# A minibinder against a nuclear transport factor 2 family protein

The target is a nuclear transport factor 2 family protein from Cytophagales, possibly a single domain of it. Its site combines leucine-rich helices, exposed strands and their adjoining loops. All structures and binding effects here are computed estimates, not measured results.

Target: METQSQINTMEIANLLYKYCEFIDSGDLVSASLLFRHAKLKLITSNELQDYKAMLALLQQAIVIYSNGTPRTKHVLSNPIIHIDEEKGTASSQSYYTVFQATESIPLQVIATGRYFDKFEYIEGHWRFSYRESQSDMLGNISGHIRLDEVLSKQLNTQN

Starting binder: MKEKIKKAYKELASYDPPAAKALIDTLGLIFGADAFTVDGDEVTINRNYDDNFQKQMLAITEEALRLYKKYQKIVASQ

Here is the predicted structure of the unmutated complex.
Amino acid sequence: METQSQINTMEIANLLYKYCEFIDSGDLVSASLLFRHAKLKLITSNELQDYKAMLALLQQAIVIYSNGTPRTKHVLSNPIIHIDEEKGTASSQSYYTVFQATESIPLQVIATGRYFDKFEYIEGHWRFSYRESQSDMLGNISGHIRLDEVLSKQLNTQN
Amino acid sequence: MKEKIKKAYKELASYDPPAAKALIDTLGLIFGADAFTVDGDEVTINRNYDDNFQKQMLAITEEALRLYKKYQKIVASQ
């Protein structure tokens, strides 16, 4: 017999997996919309951002190949989930590992890191309320991130 | 390698604070917002990264400075 806590845990884990699926399919809009009610720690200097800022960053930074995808696989692993069912809130931390293969680059791991997430239960469903990520190890990200475009925009636009 | 990044930030902050902010925000987007702590013109790198990661951090910092210099030349030529 499944408990409500087990059902809640599965729903939260599926939110983590949906993000990976949307990114890897090149559906950056749907990936960002998972966070439409959330605050995002995307920049060092302090201010929390919203899903529109996330979408703009993803559209600018992510290389999309001729098949419409970034040619990546984001693998989510080791989620540790804590649920406060009385308050209808939850938190998690998880690892991500990003694989990529392109025409010129053989299949390899290009990045590892962690997600730190918070969730809220609203109208019968869990949704993201906060995300922050942390890079742990980097391989060759040149086939995934348009580094020169990210740097150029940040230096030109002022905060 | 950490010292080179700290020096680059401090120097840039001394005469172009908005550009110094853009540099550290760009590094935070790539390496994680929690990778750095900024206090005025000083920056701390919050974790002990391995040599390969530090090399990438320095390379990206140096590329950002090159782009800043190119931008300044474009503005000055107008």

The 78-residue binder engages mainly through helices 2 and 3. Its Ile30 and Phe31 hydrogen-bond to the target's Ser135, while Phe53 covers target residues 135 to 138. Each candidate makes swaps in the incumbent, the best design so far, and is compared with it.

## 1. Phe31→Trp and Leu67→Met

Introduced into this binder, Phe31→Trp and Leu67→Met are predicted to impair binding severely. In helix 2, Phe31 pairs backbones with target Ser135 and rests against target Leu138; in helix 3, Leu67 meets target Leu151. The candidate cannot be placed reliably. A larger ring may disturb the backbone pairing, but either swap could be responsible.

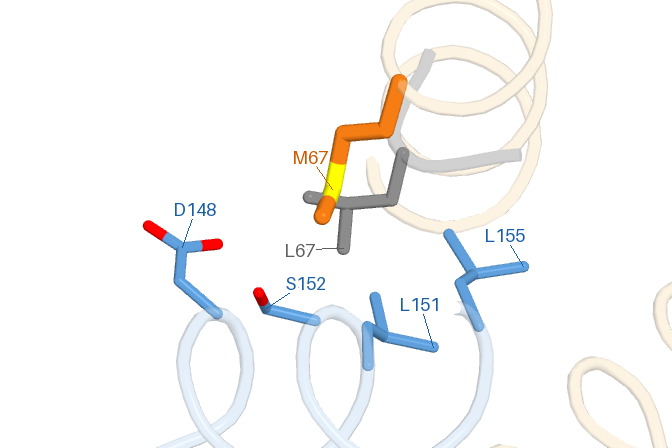
Leu67→Met near target Asp148, Leu151 and Leu155, with the old side chain gray, the new one orange and target residues blue. In every panel, a dashed line is a polar contact in that particular model; a bond that most other predictions lack is treated as absent in the text.

## 2. Asp25→Asn and Ala33→Gly

Asp25→Asn with Ala33→Gly versus the incumbent: the predicted advantage goes to the candidate. In helix 2, the neutral amide keeps contact with target Ile43, trades a hydrogen bond to the target's Ser45 backbone for one to its Thr44 backbone, and adds one to its Gln154. Loop residue 33 formerly leaned on target Lys41 and Ile43; glycine only grazes them. New bonding or extra room could explain the gain. Both swaps are kept.

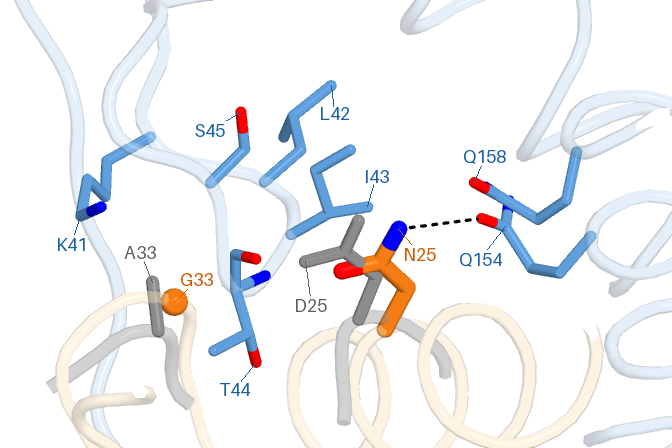
Asp25→Asn and Ala33→Gly with target Lys41 to Ser45 and Gln154.

## 3. Ile24→Ala and Glu63→Asp

Ile24→Ala and Glu63→Asp leave a much weaker predicted binder. Ile24 in helix 2 lies against target Thr44 and makes a backbone hydrogen bond with it, while Glu63 in helix 3 touches target Leu147. Both swaps shorten a contacting side chain, which may explain why no dependable complex emerges.

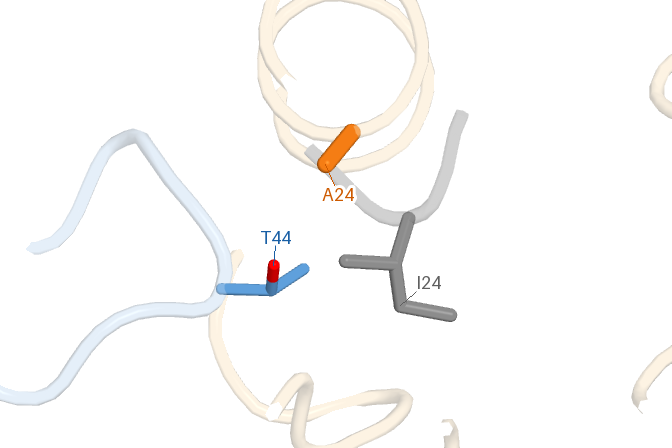
Ile24→Ala beside target Thr44.

## 4. Gly33→Asp and Leu67→Glu

With Gly33→Asp and Leu67→Glu, the modelled hold loosens sharply. The binder's position becomes uncertain, so only the old contacts are informative. Gly33 skirts target Lys41 to Thr44, and Leu67 touches target Leu147 and Asp148. Glutamate there would bring charge against a leucine and a fellow acid, a plausible penalty.

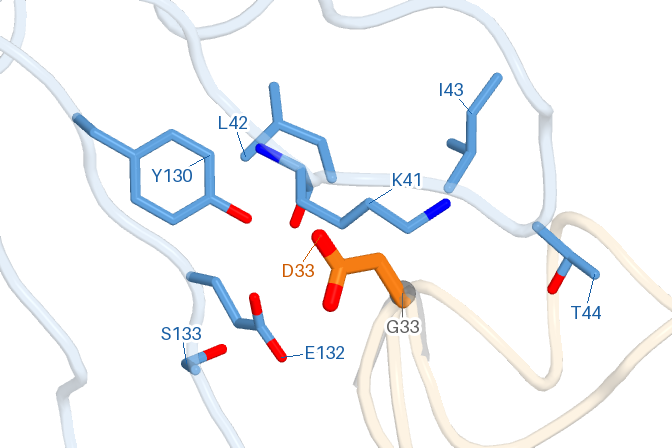
Gly33→Asp near target Lys41 to Thr44 and Glu132, with the candidate laid onto the earlier design's pose.

## 5. Pro18→Met and Arg47→Lys

Pro18→Met and Arg47→Lys likely disfavor complex formation strongly. Yet residue 18 in helix 2 still touches target Gln158, and loop residue 47 keeps its contact and hydrogen bond with target Gln134. The contacts do not explain the loss.

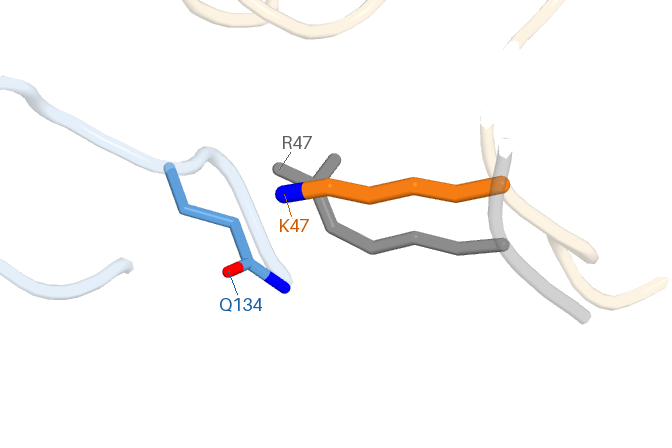
Arg47→Lys beside target Gln134.

## 6. Tyr15→Ser and Thr26→Val

In this binder, Tyr15→Ser and Thr26→Val improve predicted binding. Loop residue 15 has no lasting target contact in either form. In helix 2, valine retains threonine's contacts with target Val150 and Leu151 and also reaches target Gln154. Exchanging a hydroxyl for a methyl plausibly suits these oily neighbors, although the swaps are not tested separately. Both pass into the incumbent.

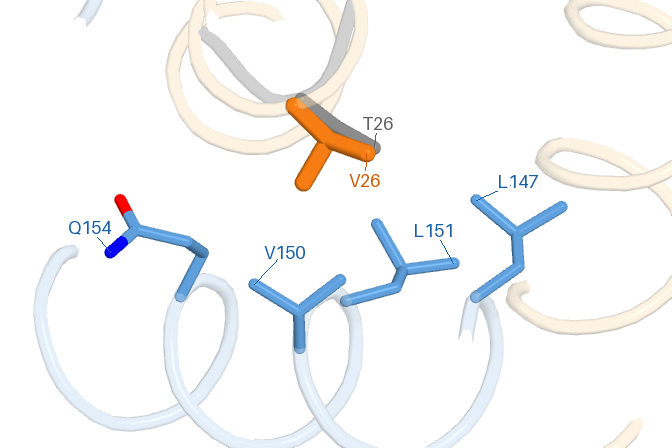
Thr26→Val among target Leu147, Val150, Leu151 and Gln154.

## 7. Ile60→Met and Tyr68→Arg

Ile60→Met with Tyr68→Arg, set against the incumbent, gives the incumbent a large predicted advantage. In helix 3, methionine reaches target Leu147, which isoleucine only brushed, but arginine gives up tyrosine's contact with target Leu155. The binder's Arg47 also loses its hydrogen bond to target Gln134. These losses may outweigh the added packing.

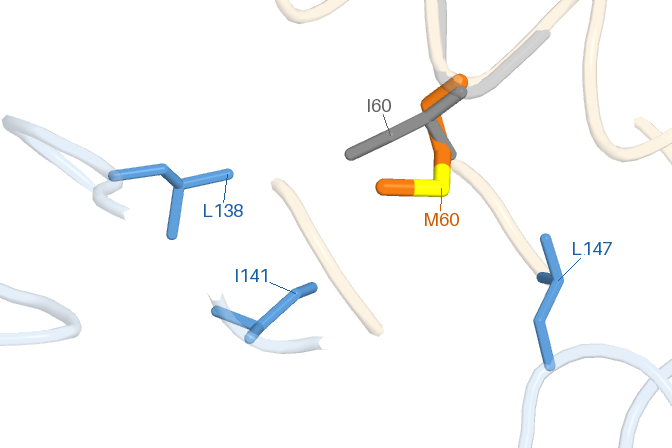
Ile60→Met near target Leu138, Ile141 and Leu147.

## 8. Ile24→Phe and Tyr68→Ile

Ile24→Phe and Tyr68→Ile leave an about equally good binder in the prediction. Phe24 preserves both the packing and the backbone hydrogen bond with target Thr44. Ile68 keeps target Leu155 and adds its neighbor Leu151, while the binder's Leu29 leaves target Leu57. Both swapped positions seem to tolerate other substantial nonpolar side chains. The incumbent stays.

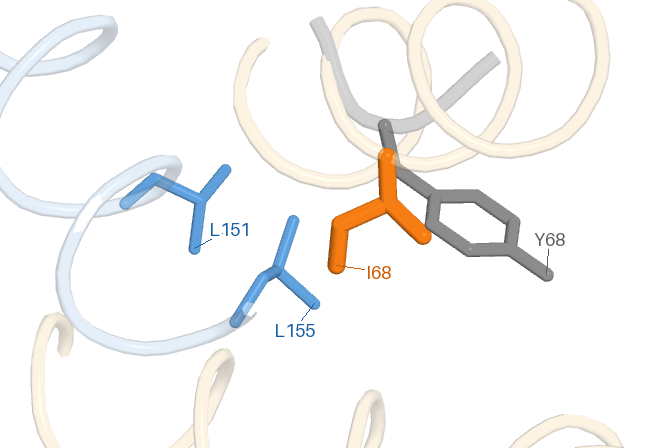
Tyr68→Ile against target Leu151 and Leu155.

## 9. Pro18→Gln and Leu29→Tyr

With Pro18→Gln and Leu29→Tyr, the predicted grip slackens greatly. Gln18 nearly loses proline's contact with target Gln158. In helix 2, Tyr29 keeps target Leu57 and extends to target Ala61 and Val150, bringing a hydroxyl into nonpolar surroundings. That may be costly, but so may removing the rigid proline, whose earlier replacement also accompanied a large loss.

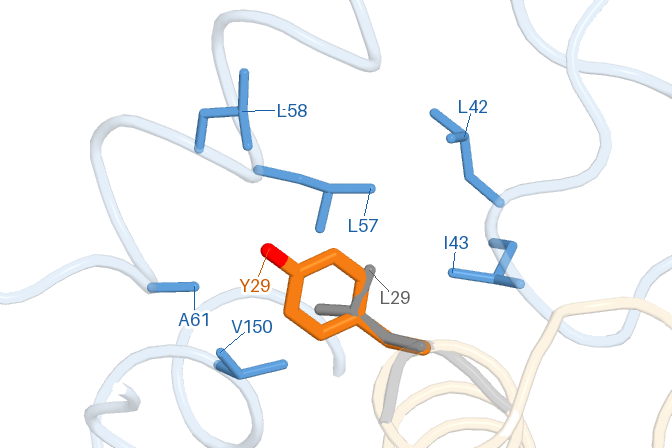
Leu29→Tyr among target Leu57, Ala61 and Val150.

## 10. Gly28→Thr and Tyr68→Phe

Gly28→Thr and Tyr68→Phe are expected to work strongly against complex formation. No trustworthy arrangement is found. Gly28 in helix 2 passes close to target Leu42 to Thr44, where a branched side chain may not fit. Tyr68 rests on target Leu155, and its hydroxyl was dispensable in candidate 8, so suspicion falls more on threonine.

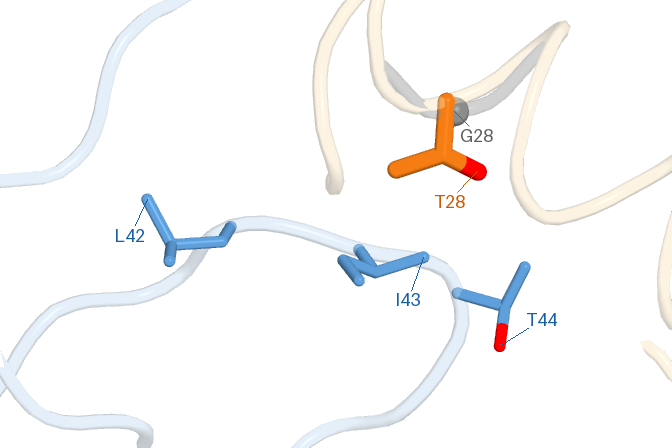
Gly28→Thr facing target Leu42, Ile43 and Thr44.

## 11. Gly33→Ala and Arg47→Glu

Once introduced, Gly33→Ala and Arg47→Glu greatly impair predicted binding. The candidate has no reliable placement. Alanine adds a methyl beside target Lys41 to Thr44, but the starting binder accommodated it. The likelier cause is the charge reversal, which removes the arginine bonded to target Gln134 and puts an acid near the strand carrying target Glu132 and Asp136.

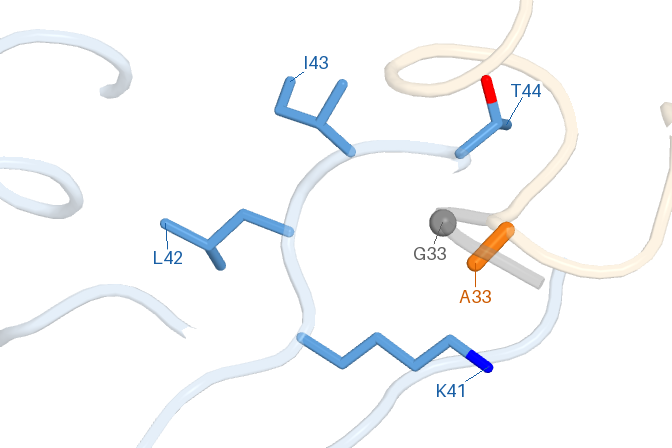
Gly33→Ala beside target Lys41 to Thr44.

## 12. Ala22→Gln and Tyr71→Leu

Ala22→Gln with Tyr71→Leu versus the incumbent: a wide predicted advantage to the incumbent. In helix 2, residue 22 shifts from target Gln154 and Leu155 to target Val150, Leu151 and Gln154. In helix 3, Leu71 retains target Leu155 but cannot make tyrosine's hydrogen bond to target Asn156. The binder's Ile24 and Asn25 also lose hydrogen bonds, suggesting a shift that extra packing by Ile30 does not repay.

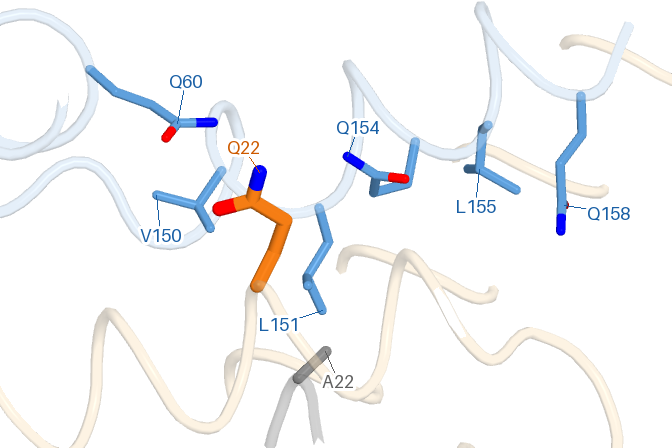
Ala22→Gln near target Val150, Leu151, Gln154 and Leu155.

## 13. Pro17→Asp and Thr61→Ile

Pro17→Asp and Thr61→Ile make for a stronger predicted binder. Neither position holds a steady target contact before or after, so the effect appears indirect. Aspartate just before helix 2 could stabilize its first turn, and isoleucine in helix 3 could firm up the fold. The binder's Tyr9 gains a hydrogen bond to target Thr44, Ala19 meets target Gln154 and Leu23 meets target Leu147, while Pro18 and Lys21 leave target Gln158. Both swaps are carried forward.

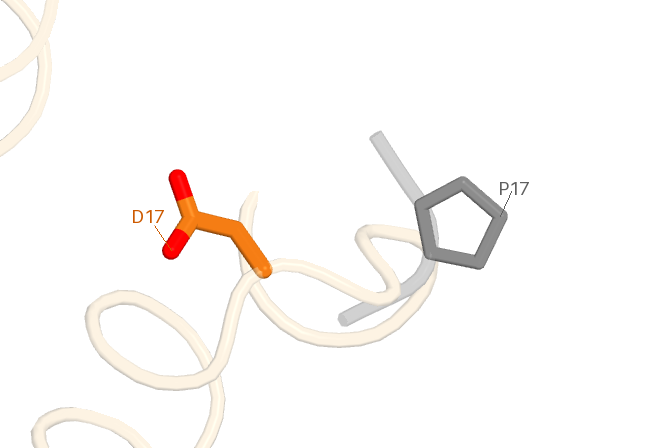
Pro17→Asp, with the old binder laid onto the new pose and no target residue close enough to draw.

## 14. Gly33→Asn and Tyr71→His

With Gly33→Asn and Tyr71→His, the computed hold loosens. Asn33 presses on target Lys41 to Ile43 and hydrogen-bonds to the Lys41 backbone, yet the binder's Phe31 loses its backbone pairing with target Ser135. His71 keeps target Leu151 and Leu155 but loses target Gln154 and the hydrogen bond tyrosine now makes to target Gln158. The new loop contacts apparently fail to compensate.

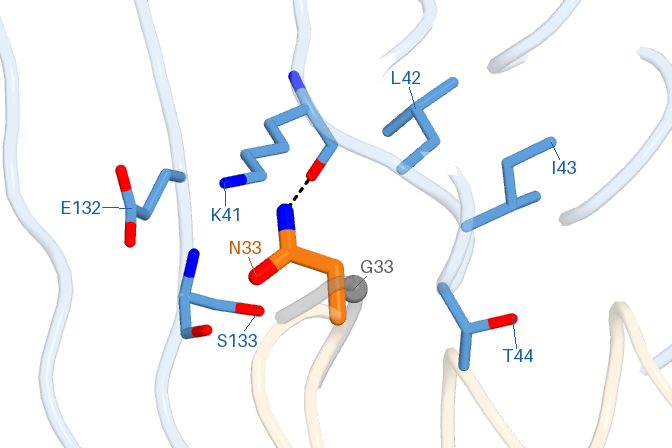
Gly33→Asn beside target Lys41, Leu42 and Ile43.

## 15. Gly32→Gln and Arg47→Lys

Gly32→Gln and Arg47→Lys likely disfavor complex formation. Where the loop's glycine only skimmed target Ser133, glutamine lies along target Ser133 to Ser135 and hydrogen-bonds to target Tyr96. However, Lys47 touches target Gln134 without bonding to it, and the binder's Ile30 and Phe31 both lose their hydrogen bonds to target Ser135. The added bulk may pry the backbone off this strand.

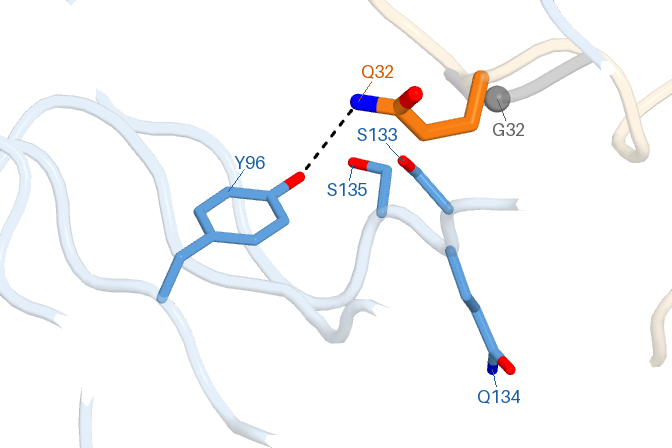
Gly32→Gln with target Tyr96 and Ser133 to Ser135.

## 16. Val26→Trp and Arg47→Lys

Placed in this binder, Val26→Trp and Arg47→Lys are predicted to impair binding markedly. Valine sits between target Ala61 and Leu147; tryptophan leaves Ala61 and spreads over target Ile145 to Leu147 and Val150, perhaps too large for the space. Lys47 again lacks the hydrogen bond to target Gln134, so blame cannot be assigned to the ring alone.

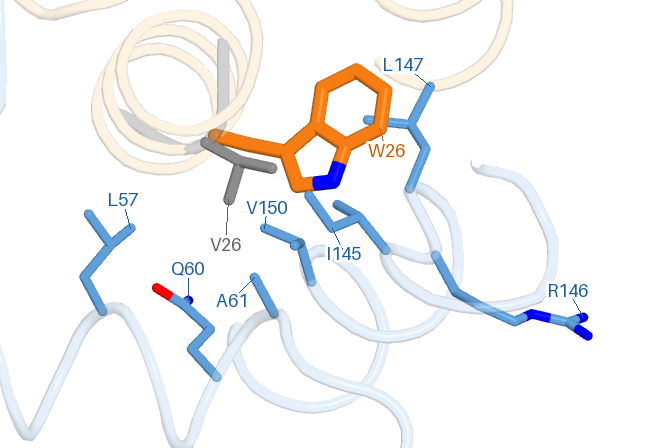
Val26→Trp among target Ala61, Ile145, Arg146, Leu147 and Val150.

## 17. Leu29→Phe and Val75→Ile

Leu29→Phe with Val75→Ile versus the incumbent is a predicted near tie. Phenylalanine keeps target Leu57 and Ile145 and adds target Leu58, Ala61 and Ile62. In helix 3, Ile75 reaches target Leu155, which valine hardly met, but the binder's Ile74 loses that contact and Val26 loses target Leu147. A ring evidently fits at 29, so size alone seems unlikely to explain candidate 9. Neither swap is kept.

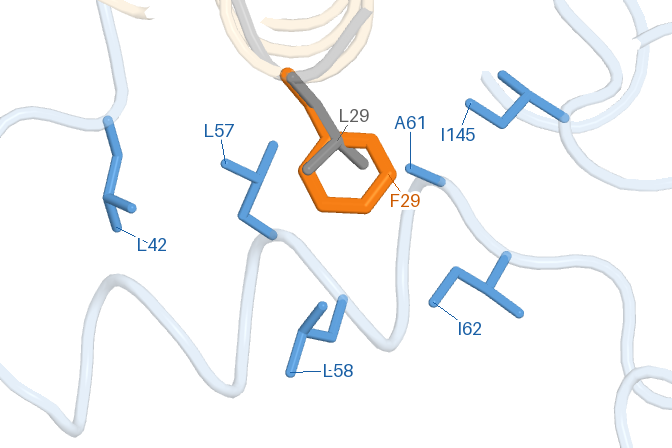
Leu29→Phe among target Leu57, Leu58, Ala61, Ile62 and Ile145.

## 18. Asn25→Lys and Gln78→Met

Asn25→Lys and Gln78→Met leave the binder weaker in the model. Residue 25 still rests on target Ile43, and terminal residue 78 remains at the fringe of target Asn159. The unchanged contacts offer no explanation, though a charge beside isoleucine may be less welcome than a neutral amide.

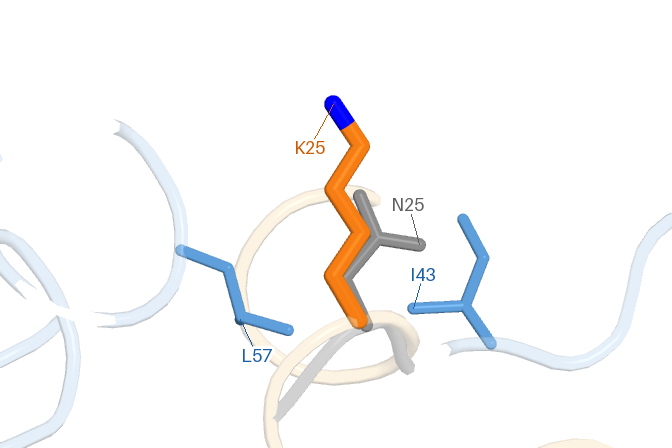
Asn25→Lys near target Ile43 and Leu57.

## 19. Ala64→Leu and Leu67→Phe

With Ala64→Leu and Leu67→Phe, the predicted hold weakens. In helix 3, Leu64 closes the gap to target Leu147, and Phe67 retains target Leu147 and Asp148. Meanwhile, the binder's Ala19, Leu23 and Val26 lose target Gln154, Leu147 and Ala61, respectively. Bulk on helix 3 may displace helix 2.

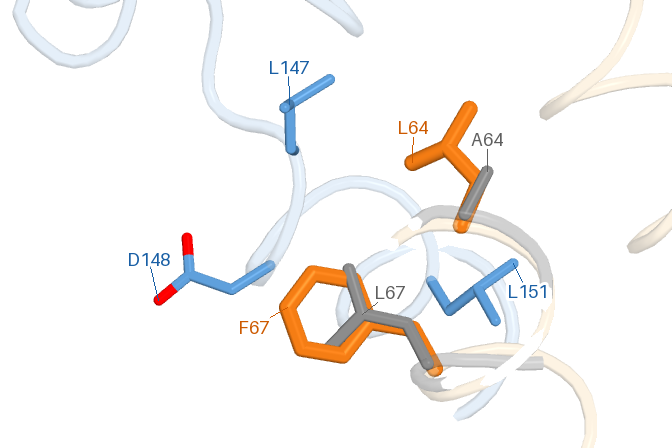
Ala64→Leu and Leu67→Phe near target Leu147, Asp148 and Leu151.

## What this target wants from a binder

The best design is candidate 13, carrying Tyr15→Ser, Pro17→Asp, Asp25→Asn, Thr26→Val, Ala33→Gly and Thr61→Ile. It is predicted to bind far better than the start, with a confidently modelled interface.

Final binder: MKEKIKKAYKELASSDDPAAKALINVLGLIFGGDAFTVDGDEVTINRNYDDNFQKQMLAIIEEALRLYKKYQKIVASQ

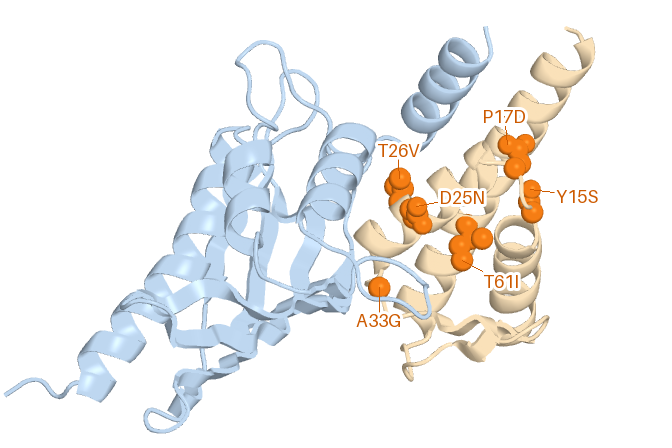
The final complex, with the target pale blue, the binder pale orange and side chains that differ from the start as orange spheres.

The predictions favor a nonpolar face on helix 2: Leu23 and compact Val26 against target Leu147, and leucine or phenylalanine at 29 against target Leu57 and Ile145. They favor Ile30 and Phe31 hydrogen-bonded to target Ser135 and, with Phe53, covering target Leu138. On helix 3, Leu67 meets target Leu147, and Tyr71 combines a ring against target Leu151 and Leu155 with a hydrogen bond to target Gln158. The preferred polar partners are neutral Asn25 beside target Ile43 and Arg47 bonded to target Gln134.

Since swaps come in pairs, individual preferences remain inferences. The predictions favor keeping Pro18, substantial nonpolar side chains at 24 and 68, and glycine at 28, 32 and 33. They argue against charge facing the target's leucines, and against bulk that buys local contacts at the cost of helix 2 packing or the backbone bonds to target Ser135.